Client: The target is the addiction module toxin RelE from Verrucomicrobiota: MRLLLSRKISRKEFGRILPADDLAVLQRTARVVLATPIAGSGLPKGTRLLKAYGTSRSGPKRVIYLLAVAENDLFLLFYRDKNDPLGANATMKNPAFRTQLHRYLDLLQQDIQANAVDPIPLA

The starting binder is a nanobody, numbered sequentially rather than by an antibody scheme: DVQLVESGGGLVQAGGSLGLSCAASGTEISLGVVGWYRQAPGKQREMVATSVTKKFLSYADSAKGRFTISRDNAKNTVYLQMNSLKPEDTAVYYCNYRVSSYTAGTSDYWGQGTQVTVSS

Computed backbone of the complex, before any changes:
């Protein structure tokens, strides 16, 4: 199992530097499959959306992953505070969520094409 | 220590096929992103194909439909099958392996390359 960090997505979610507290949330939520499936269509073949919950020093977080099912690998899509509109209502019934999801899937495809995905093995 | 050793290069006539291999040691390729790059004389190194997972692949436009990247994680080996070769595919082909860690950042490893020459 790996955590896959797309550079354009990481830049938008964290800026230039991924803070250690937030990285620790990713480590914890990527290892524990306590995620709630997000029902939806329009995903790359062999993938599912997952929502996970964590807490950093700055408060509660919502993490949205794209699971590559065959490999059991996780692409980070969203890392948001509980109070962020996307973090609070991460469902395909939310038009704002769908719009940002499709935008981020495009960013992921761009990063895959540009060889700009950084794989972090999970022990 | 991580090492990547390419093999399978050589001289082939236009329209022919050639299979490249990259044997990795000192790491497990299942942990990283693998790829093939090439550099022709007087040109910049360019991506040919990459594999983030077995299914999340990327190809340069010049390689689509003709080249196939694959990996055998059990043999710790990356492959590039090249079909319908053209003289413009003549280059040194390099294997690449990239892996990141939370503490050490991104590590990027390259082989020494294997020459592919396509004659008309």
């Amino acid at each position: 199992m790996r955590l896959l960090l797309s550079r354009k997505i990481s830049r938008k979610e964290f800026g230039r530097i991924l803070p250690a507290d937030d990285l620790a949330v990713l480590q914890r939520t990527a290892r524990v499959v306590l995620a709630t499936p997000i029902a939806g269509s329009g995903l790359p073949k062999g993938t599912r959306l997952l929502k996970a919950y964590g807490t950093s020093r700055s408060g509660p977080k919502r993490v949205i992953y794209l699971l590559a099912v065959a490999e059991n690998d996780l692409f980070l899509l969203f890392y948001r505070d509980k109070n962020d509109p996307l973090g609070a209502n991460a469902t395909m019934k939310n038009p704002a969520f769908r719009t940002q999801l499709h935008r981020y899937l495009d960013l992921l495809q761009q990063d895959i094409q540009a060889n700009a995905v950084d794989p972090i093995p999970l022990a | 220590d991580v090492q990547l050793v390419e093999s399978g290069g050589g001289l082939v006539q236009a329209g022919g096929s050639l299979g490249l291999s990259c044997a990795a040691s000192g790491t497990e390729i299942s942990l990283g992103v693998v790829g093939w790059y090439r550099q022709a004389p007087g040109k910049q190194r360019e991506m040919v194909a990459t594999s983030v997972t077995k299914k999340f692949l990327s190809y340069a436009d010049s390689a689509k439909g003709r080249f196939t990247i694959s990996r055998d994680n059990a043999k710790n080996t990356v492959y590039l099958q090249m079909n319908s070769l053209k003289p413009e595919d003549t280059a040194v082909y390099y294997c690449n392996y990239r892996v990141s860690s939370y503490t050490a950042g991104t590590s990027d490893y390259w082989g020494q390359g294997t020459q592919v020459t396509v004659s008309s």

What is the site like?

Consultant: It includes the target's strand residues R2, L4 and F75, helix residues L23, Q27, E71, I112 and Q113, and the C-terminal stretch from N115 to L122. Every structure and outcome here is computed, not measured.

Client: Round one makes L31V in CDR1 and T53L in CDR2. What happens?

Consultant: The modelled interface deteriorates sharply, and no reliable pose emerges. In the parent sequence, L31 rests on the target's P121 and T53 hydrogen-bonds to its E71. Leucine cannot make that bond and valine has less reach, so either could contribute.

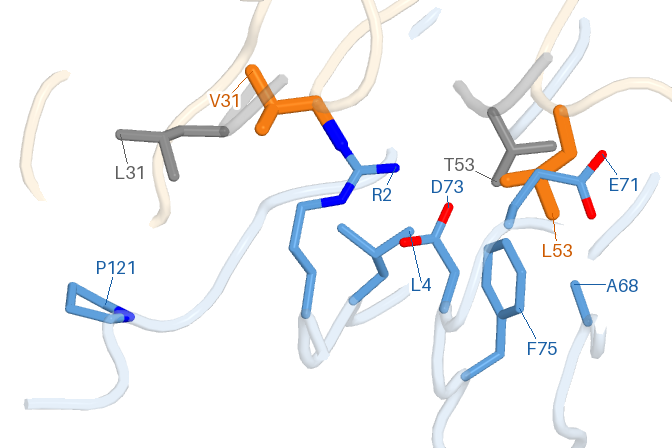
T53L and L31V near target E71 and P121, with old side chains gray, new ones orange and target residues blue. In every panel, a dashed line is a polar contact in that particular model; only those that persist from model to model count as bonds in the text.

Client: What about S30D, Y59W, R98L and Y102T?

Consultant: The predicted effect is strongly negative, leaving the pose uncertain. In CDR3, R98 hydrogen-bonds to the target's N115 and V117 and forms a salt bridge with D118, all beyond a leucine side chain. Threonine also offers less surface than Y102, which lies against target residues including L23 and I120.

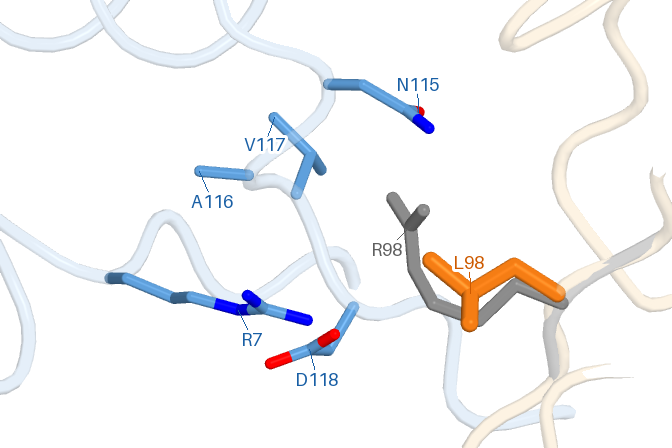
R98L, laid onto the earlier pose, with target N115, V117 and D118.

Client: And V52Q with V99D?

Consultant: This variant is far less likely to bind, by the model, which cannot place it with confidence. V52 sits against the target's F75, I112 and V117, and V99 against P121. Polar groups plausibly suit these greasy surfaces poorly.

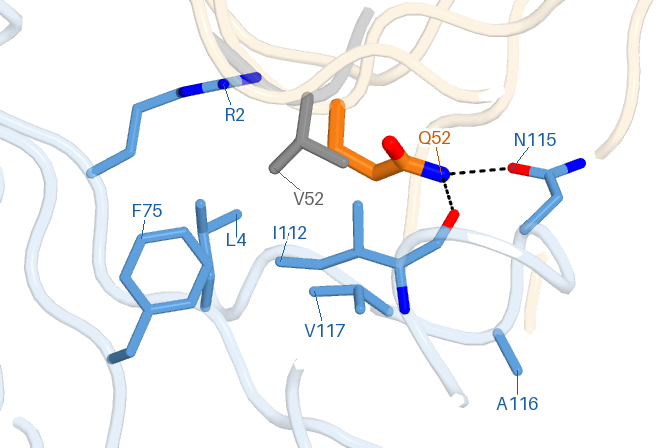
V52Q beside target F75, I112 and V117.

Client: How do K54R and T106V fare?

Consultant: Predicted affinity is lower. R54 keeps the backbone hydrogen bond to the target's E71, and V106, like the threonine, only grazes D118. The binder's V52 loses touch with target I112, but the contacts do not show why.

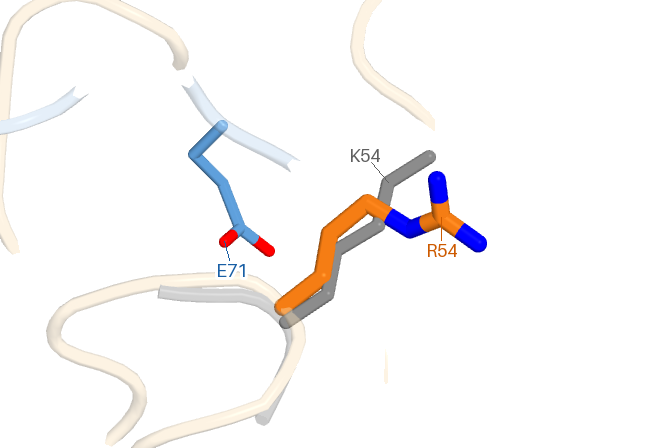
K54R beside target E71.

Client: Next come L31Y and S100V.

Consultant: The modelled interaction gets much weaker. Y31 still meets the target's P121, while V100 keeps the backbone bond to P119 and adds packing from D118 to I120. The binder's Y102 slips off target L23, yet that hardly explains so large a drop.

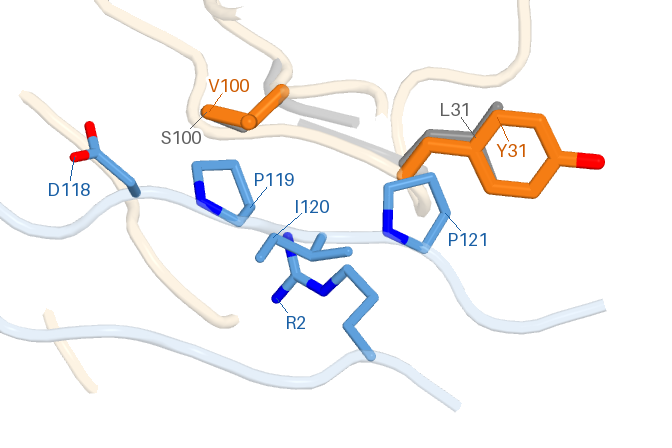
S100V and L31Y along target D118 to P121.

Client: What of L31W, V52F, F56Q and N96L?

Consultant: Predicted affinity falls steeply, with no dependable pose. Phenylalanine may crowd the space V52 fills, and glutamine replaces a ring that lies against the target's F75 and I112. No single mutation can be blamed.

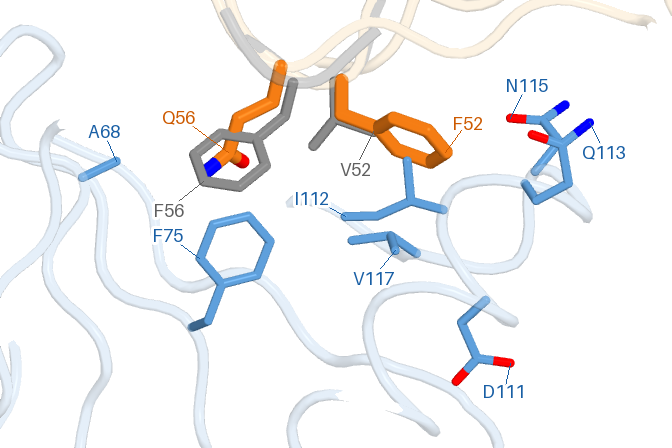
F56Q and V52F, laid onto the earlier pose, near target F75, I112 and V117.

Client: Suppose we make F56G, R98T, S101Y and Y102F.

Consultant: The modelled interface deteriorates badly, and its arrangement is unresolved. Glycine removes the side chain covering the target's F75, and threonine is probably too short to replace R98's bonds to N115 and V117. Those losses could mask any effect of the milder Y102F.

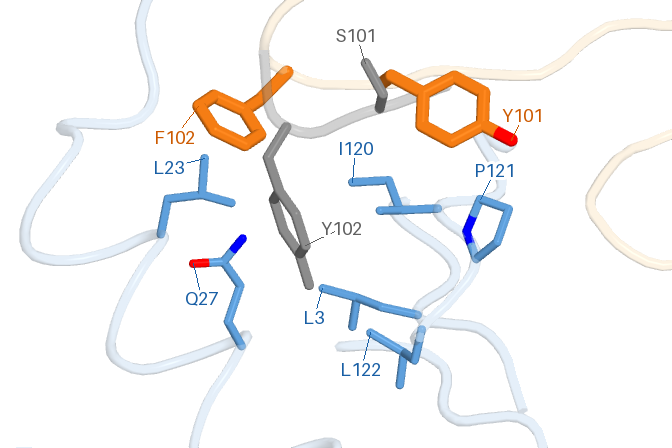
Y102F and S101Y, laid onto the earlier pose, near target L23, Q27 and I120.

Client: And K54Y, K55N, S100F and T106H?

Consultant: By the model, binding becomes much less likely, with no trustworthy pose. K54 and S100 bond through their backbones to the target's E71 and P119, while K55 and T106 make only glancing contact. Aromatic bulk might disturb those bonds, and removing lysines near acidic E71 may also cost something.

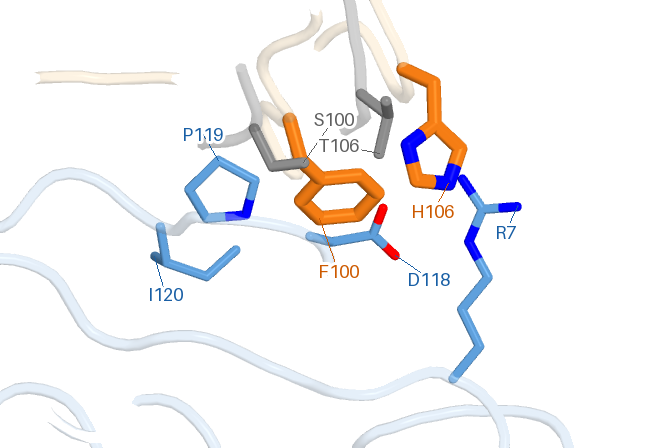
S100F and T106H near target R7, D118 and P119.

Client: This round combines S30D, L31R, S58T and Y102P.

Consultant: The predicted effect is negative. P102 retains the target's L23 and I120 but gives up L3, Q27 and L122. T58 hydrogen-bonds to the backbone of target I112 instead of to Q113, and R31 stays on P121. The binder's V52 and F56 also shed some packing, so the loss may be spread out.

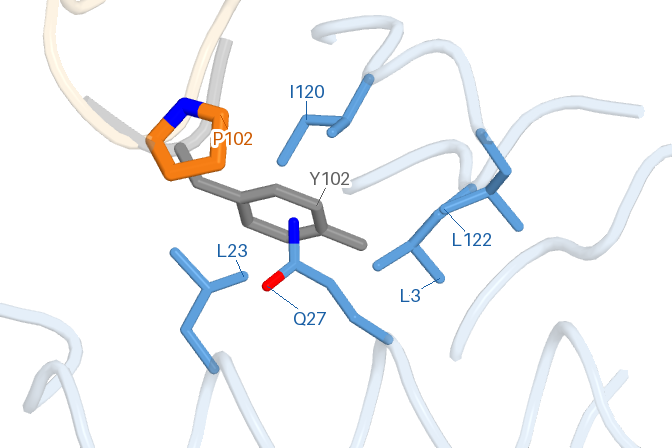
Y102P among target L3, L23, Q27, I120 and L122.

Client: What do T53S and K55R do?

Consultant: The modelled interface improves, and this becomes the parent sequence. Where K55 only brushes the target's E71, R55 forms a salt bridge with it and hydrogen-bonds to the backbone of K45 and G46. Arginine's reach and broad charged tip may outweigh the losses: positions 53 and 54 stop bonding to E71, and V52 leaves target F75 and I112.

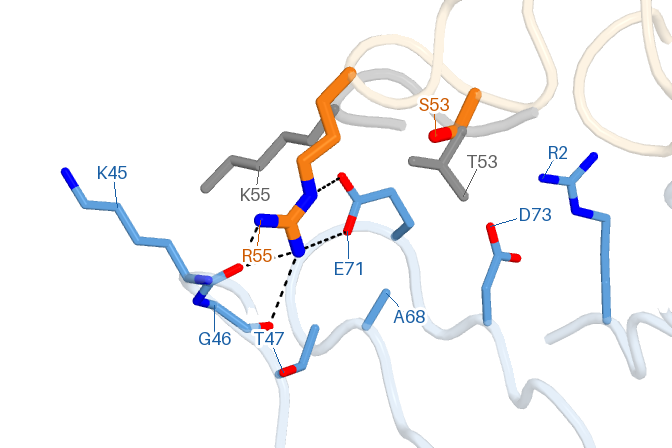
K55R and T53S near target K45, G46 and E71.

Client: From there, G32Q and S100D?

Consultant: Predicted affinity is far lower, and the pose is undetermined. G32 bonds through its backbone to the target's R2, perhaps with no room for a side chain. Aspartate at 100 would also bring negative charge near the target's D118.

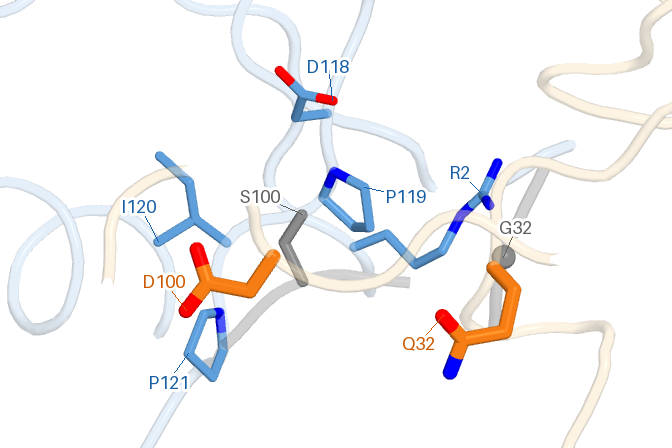
S100D and G32Q near target R2, D118 and P119.

Client: How about V33I, R98K, Y102L and A104G?

Consultant: The modelled interaction gets stronger, so all these mutations enter the parent sequence. The larger I33 reaches the target's V117 as well as P119. K98 loses the D118 salt bridge but keeps the bonds to N115 and V117 and leans on P119. L102 covers less than tyrosine, holding target L23, Q27 and I120, while G104 makes no lasting contact. The binder's Y59 also gains a backbone bond to Q113. Fuller packing around V117 and P119 may help, though the credit cannot be divided.

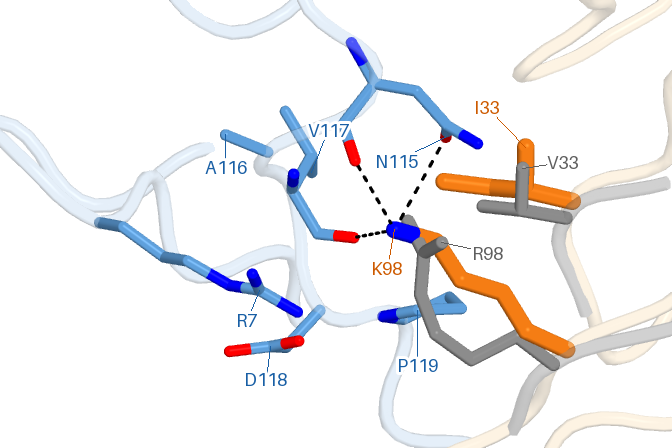
R98K and V33I beside target N115 to P119.

Client: Then R55K, K98R, S101D and G105R?

Consultant: Predicted affinity is essentially unchanged, and the parent sequence stays. K55 loses the salt bridge to the target's E71, while R98 bonds to the backbone of N115 and V117 much as lysine does. D101 and R105 add no firm contact. Either that bridge is dispensable or other shifts offset it, such as a new backbone bond from L102 to target Q27.

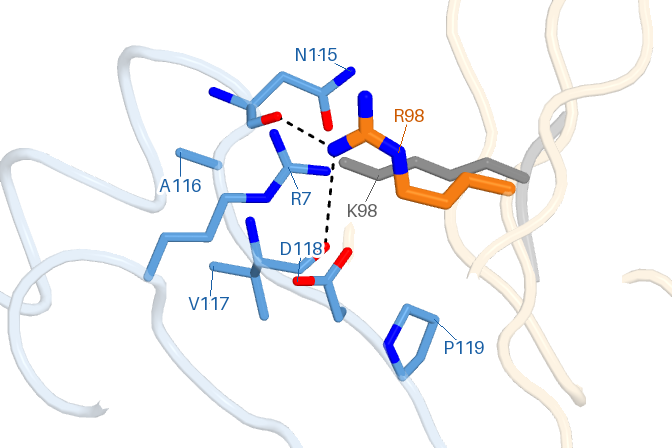
K98R beside target N115, V117 and P119.

Client: What follows from L31R, F56L, G105V and D108E?

Consultant: This design is more likely to bind, by the model, and becomes the parent sequence. F56 has been lying on the target's A68 and F75, whereas L56 meets F75 and I112, possibly a better hydrophobic fit. R31 keeps P121, and V105 and E108 have no steady partner. The binder's L102 trades packing on target L23 and Q27 for a backbone bond to Q27. L31R also appears in an earlier losing round, so its own effect is unclear.

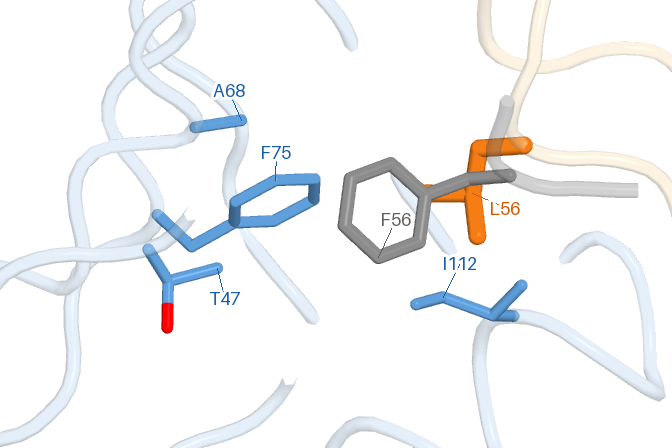
F56L near target A68, F75 and I112.

Client: Now K98L, S100M, S101E and T103W.

Consultant: The predicted effect is heavily negative, with no credible pose. Leucine removes the amine through which K98 bonds to the target's N115 and V117, echoing the earlier uncharged replacements. Methionine may also disturb the backbone pairing of position 100 with P119.

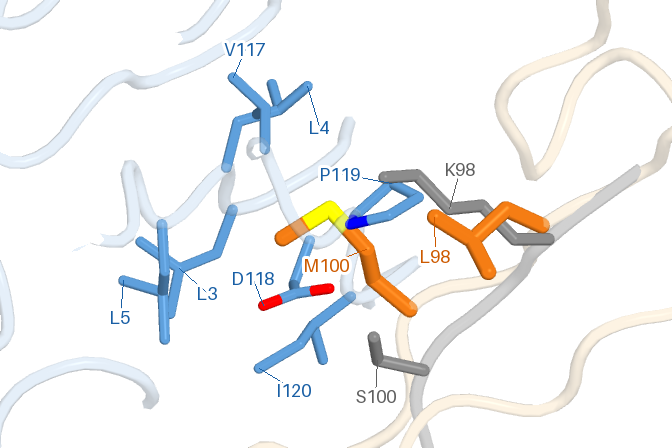
K98L and S100M, laid onto the earlier pose, near target V117 to I120.

Client: And S30I, G32F, Y59H and S100V?

Consultant: The modelled interaction weakens greatly, and the binder finds no clear placement. G32, Y59 and S100 make backbone bonds to the target's R2, Q113 and P119, respectively. Valine at 100 keeps its bond in an earlier, also much poorer, model, so crowding at 32 is another suspect.

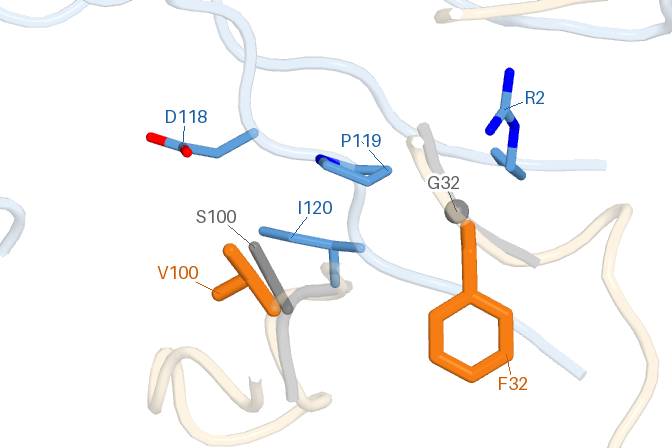
S100V and G32F near target R2 and P119.

Client: What about I33T, S53A, S58N and Y59M?

Consultant: Predicted affinity drops a long way, and no pose is convincing. Threonine puts a smaller, polar group where I33 covers the target's V117 and P119. Asparagine may upset S58's bond to the I112 backbone, while S53 has little contact to lose.

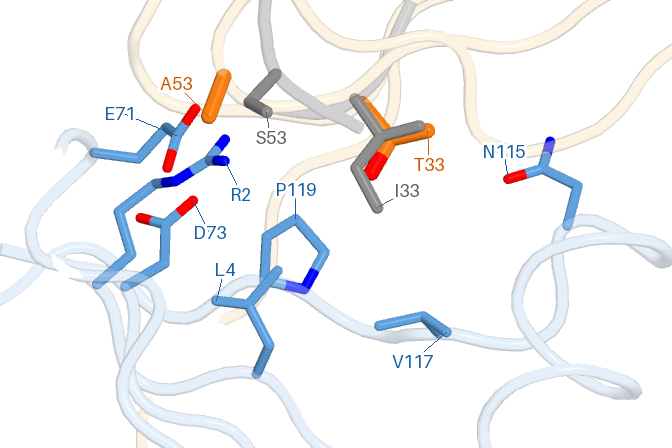
I33T and S53A, laid onto the earlier pose, near target E71, V117 and P119.

Client: Which design comes out best?

Consultant: The one carrying L31R, V33I, T53S, K55R, F56L, R98K, Y102L, A104G, G105V and D108E: DVQLVESGGGLVQAGGSLGLSCAASGTEISRGIVGWYRQAPGKQREMVATSVSKRLLSYADSAKGRFTISRDNAKNTVYLQMNSLKPEDTAVYYCNYKVSSLTGVTSEYWGQGTQVTVSS

Its predicted affinity is much higher than the starting design's, and its interface is modelled with confidence.

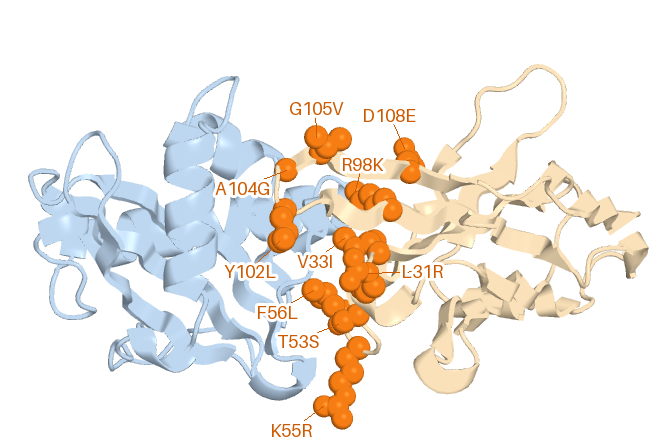
The whole final complex, with the target pale blue, the binder pale orange and side chains that differ from the start as orange spheres.

Client: So what does this target want from a binder?

Consultant: The predictions favor a close grip on its stretch from N115 to P121. That means lysine or arginine at binder position 98 to bond with N115 and V117, supported by Y37 and T50 on N115. Hydrophobic I33 and V99 cover the target's V117, P119 and P121, while a small S100 pairs its backbone with P119.

They also favor glycine at 32 and valine at 52, whose backbones bond to the target's R2, a hydrophobic residue such as leucine at 56 against F75 and I112, and serine at 58 beside Q113. Leucine suffices at 102, and the salt bridges to target E71 and D118 do not appear essential.

The models argue against uncharged residues at 98, anything larger at 32 or 100, polar residues at 33, 52, 56 or 99, and aromatic bulk at 31 or 52. Because the mutations always come in groups, each of these preferences remains an inference.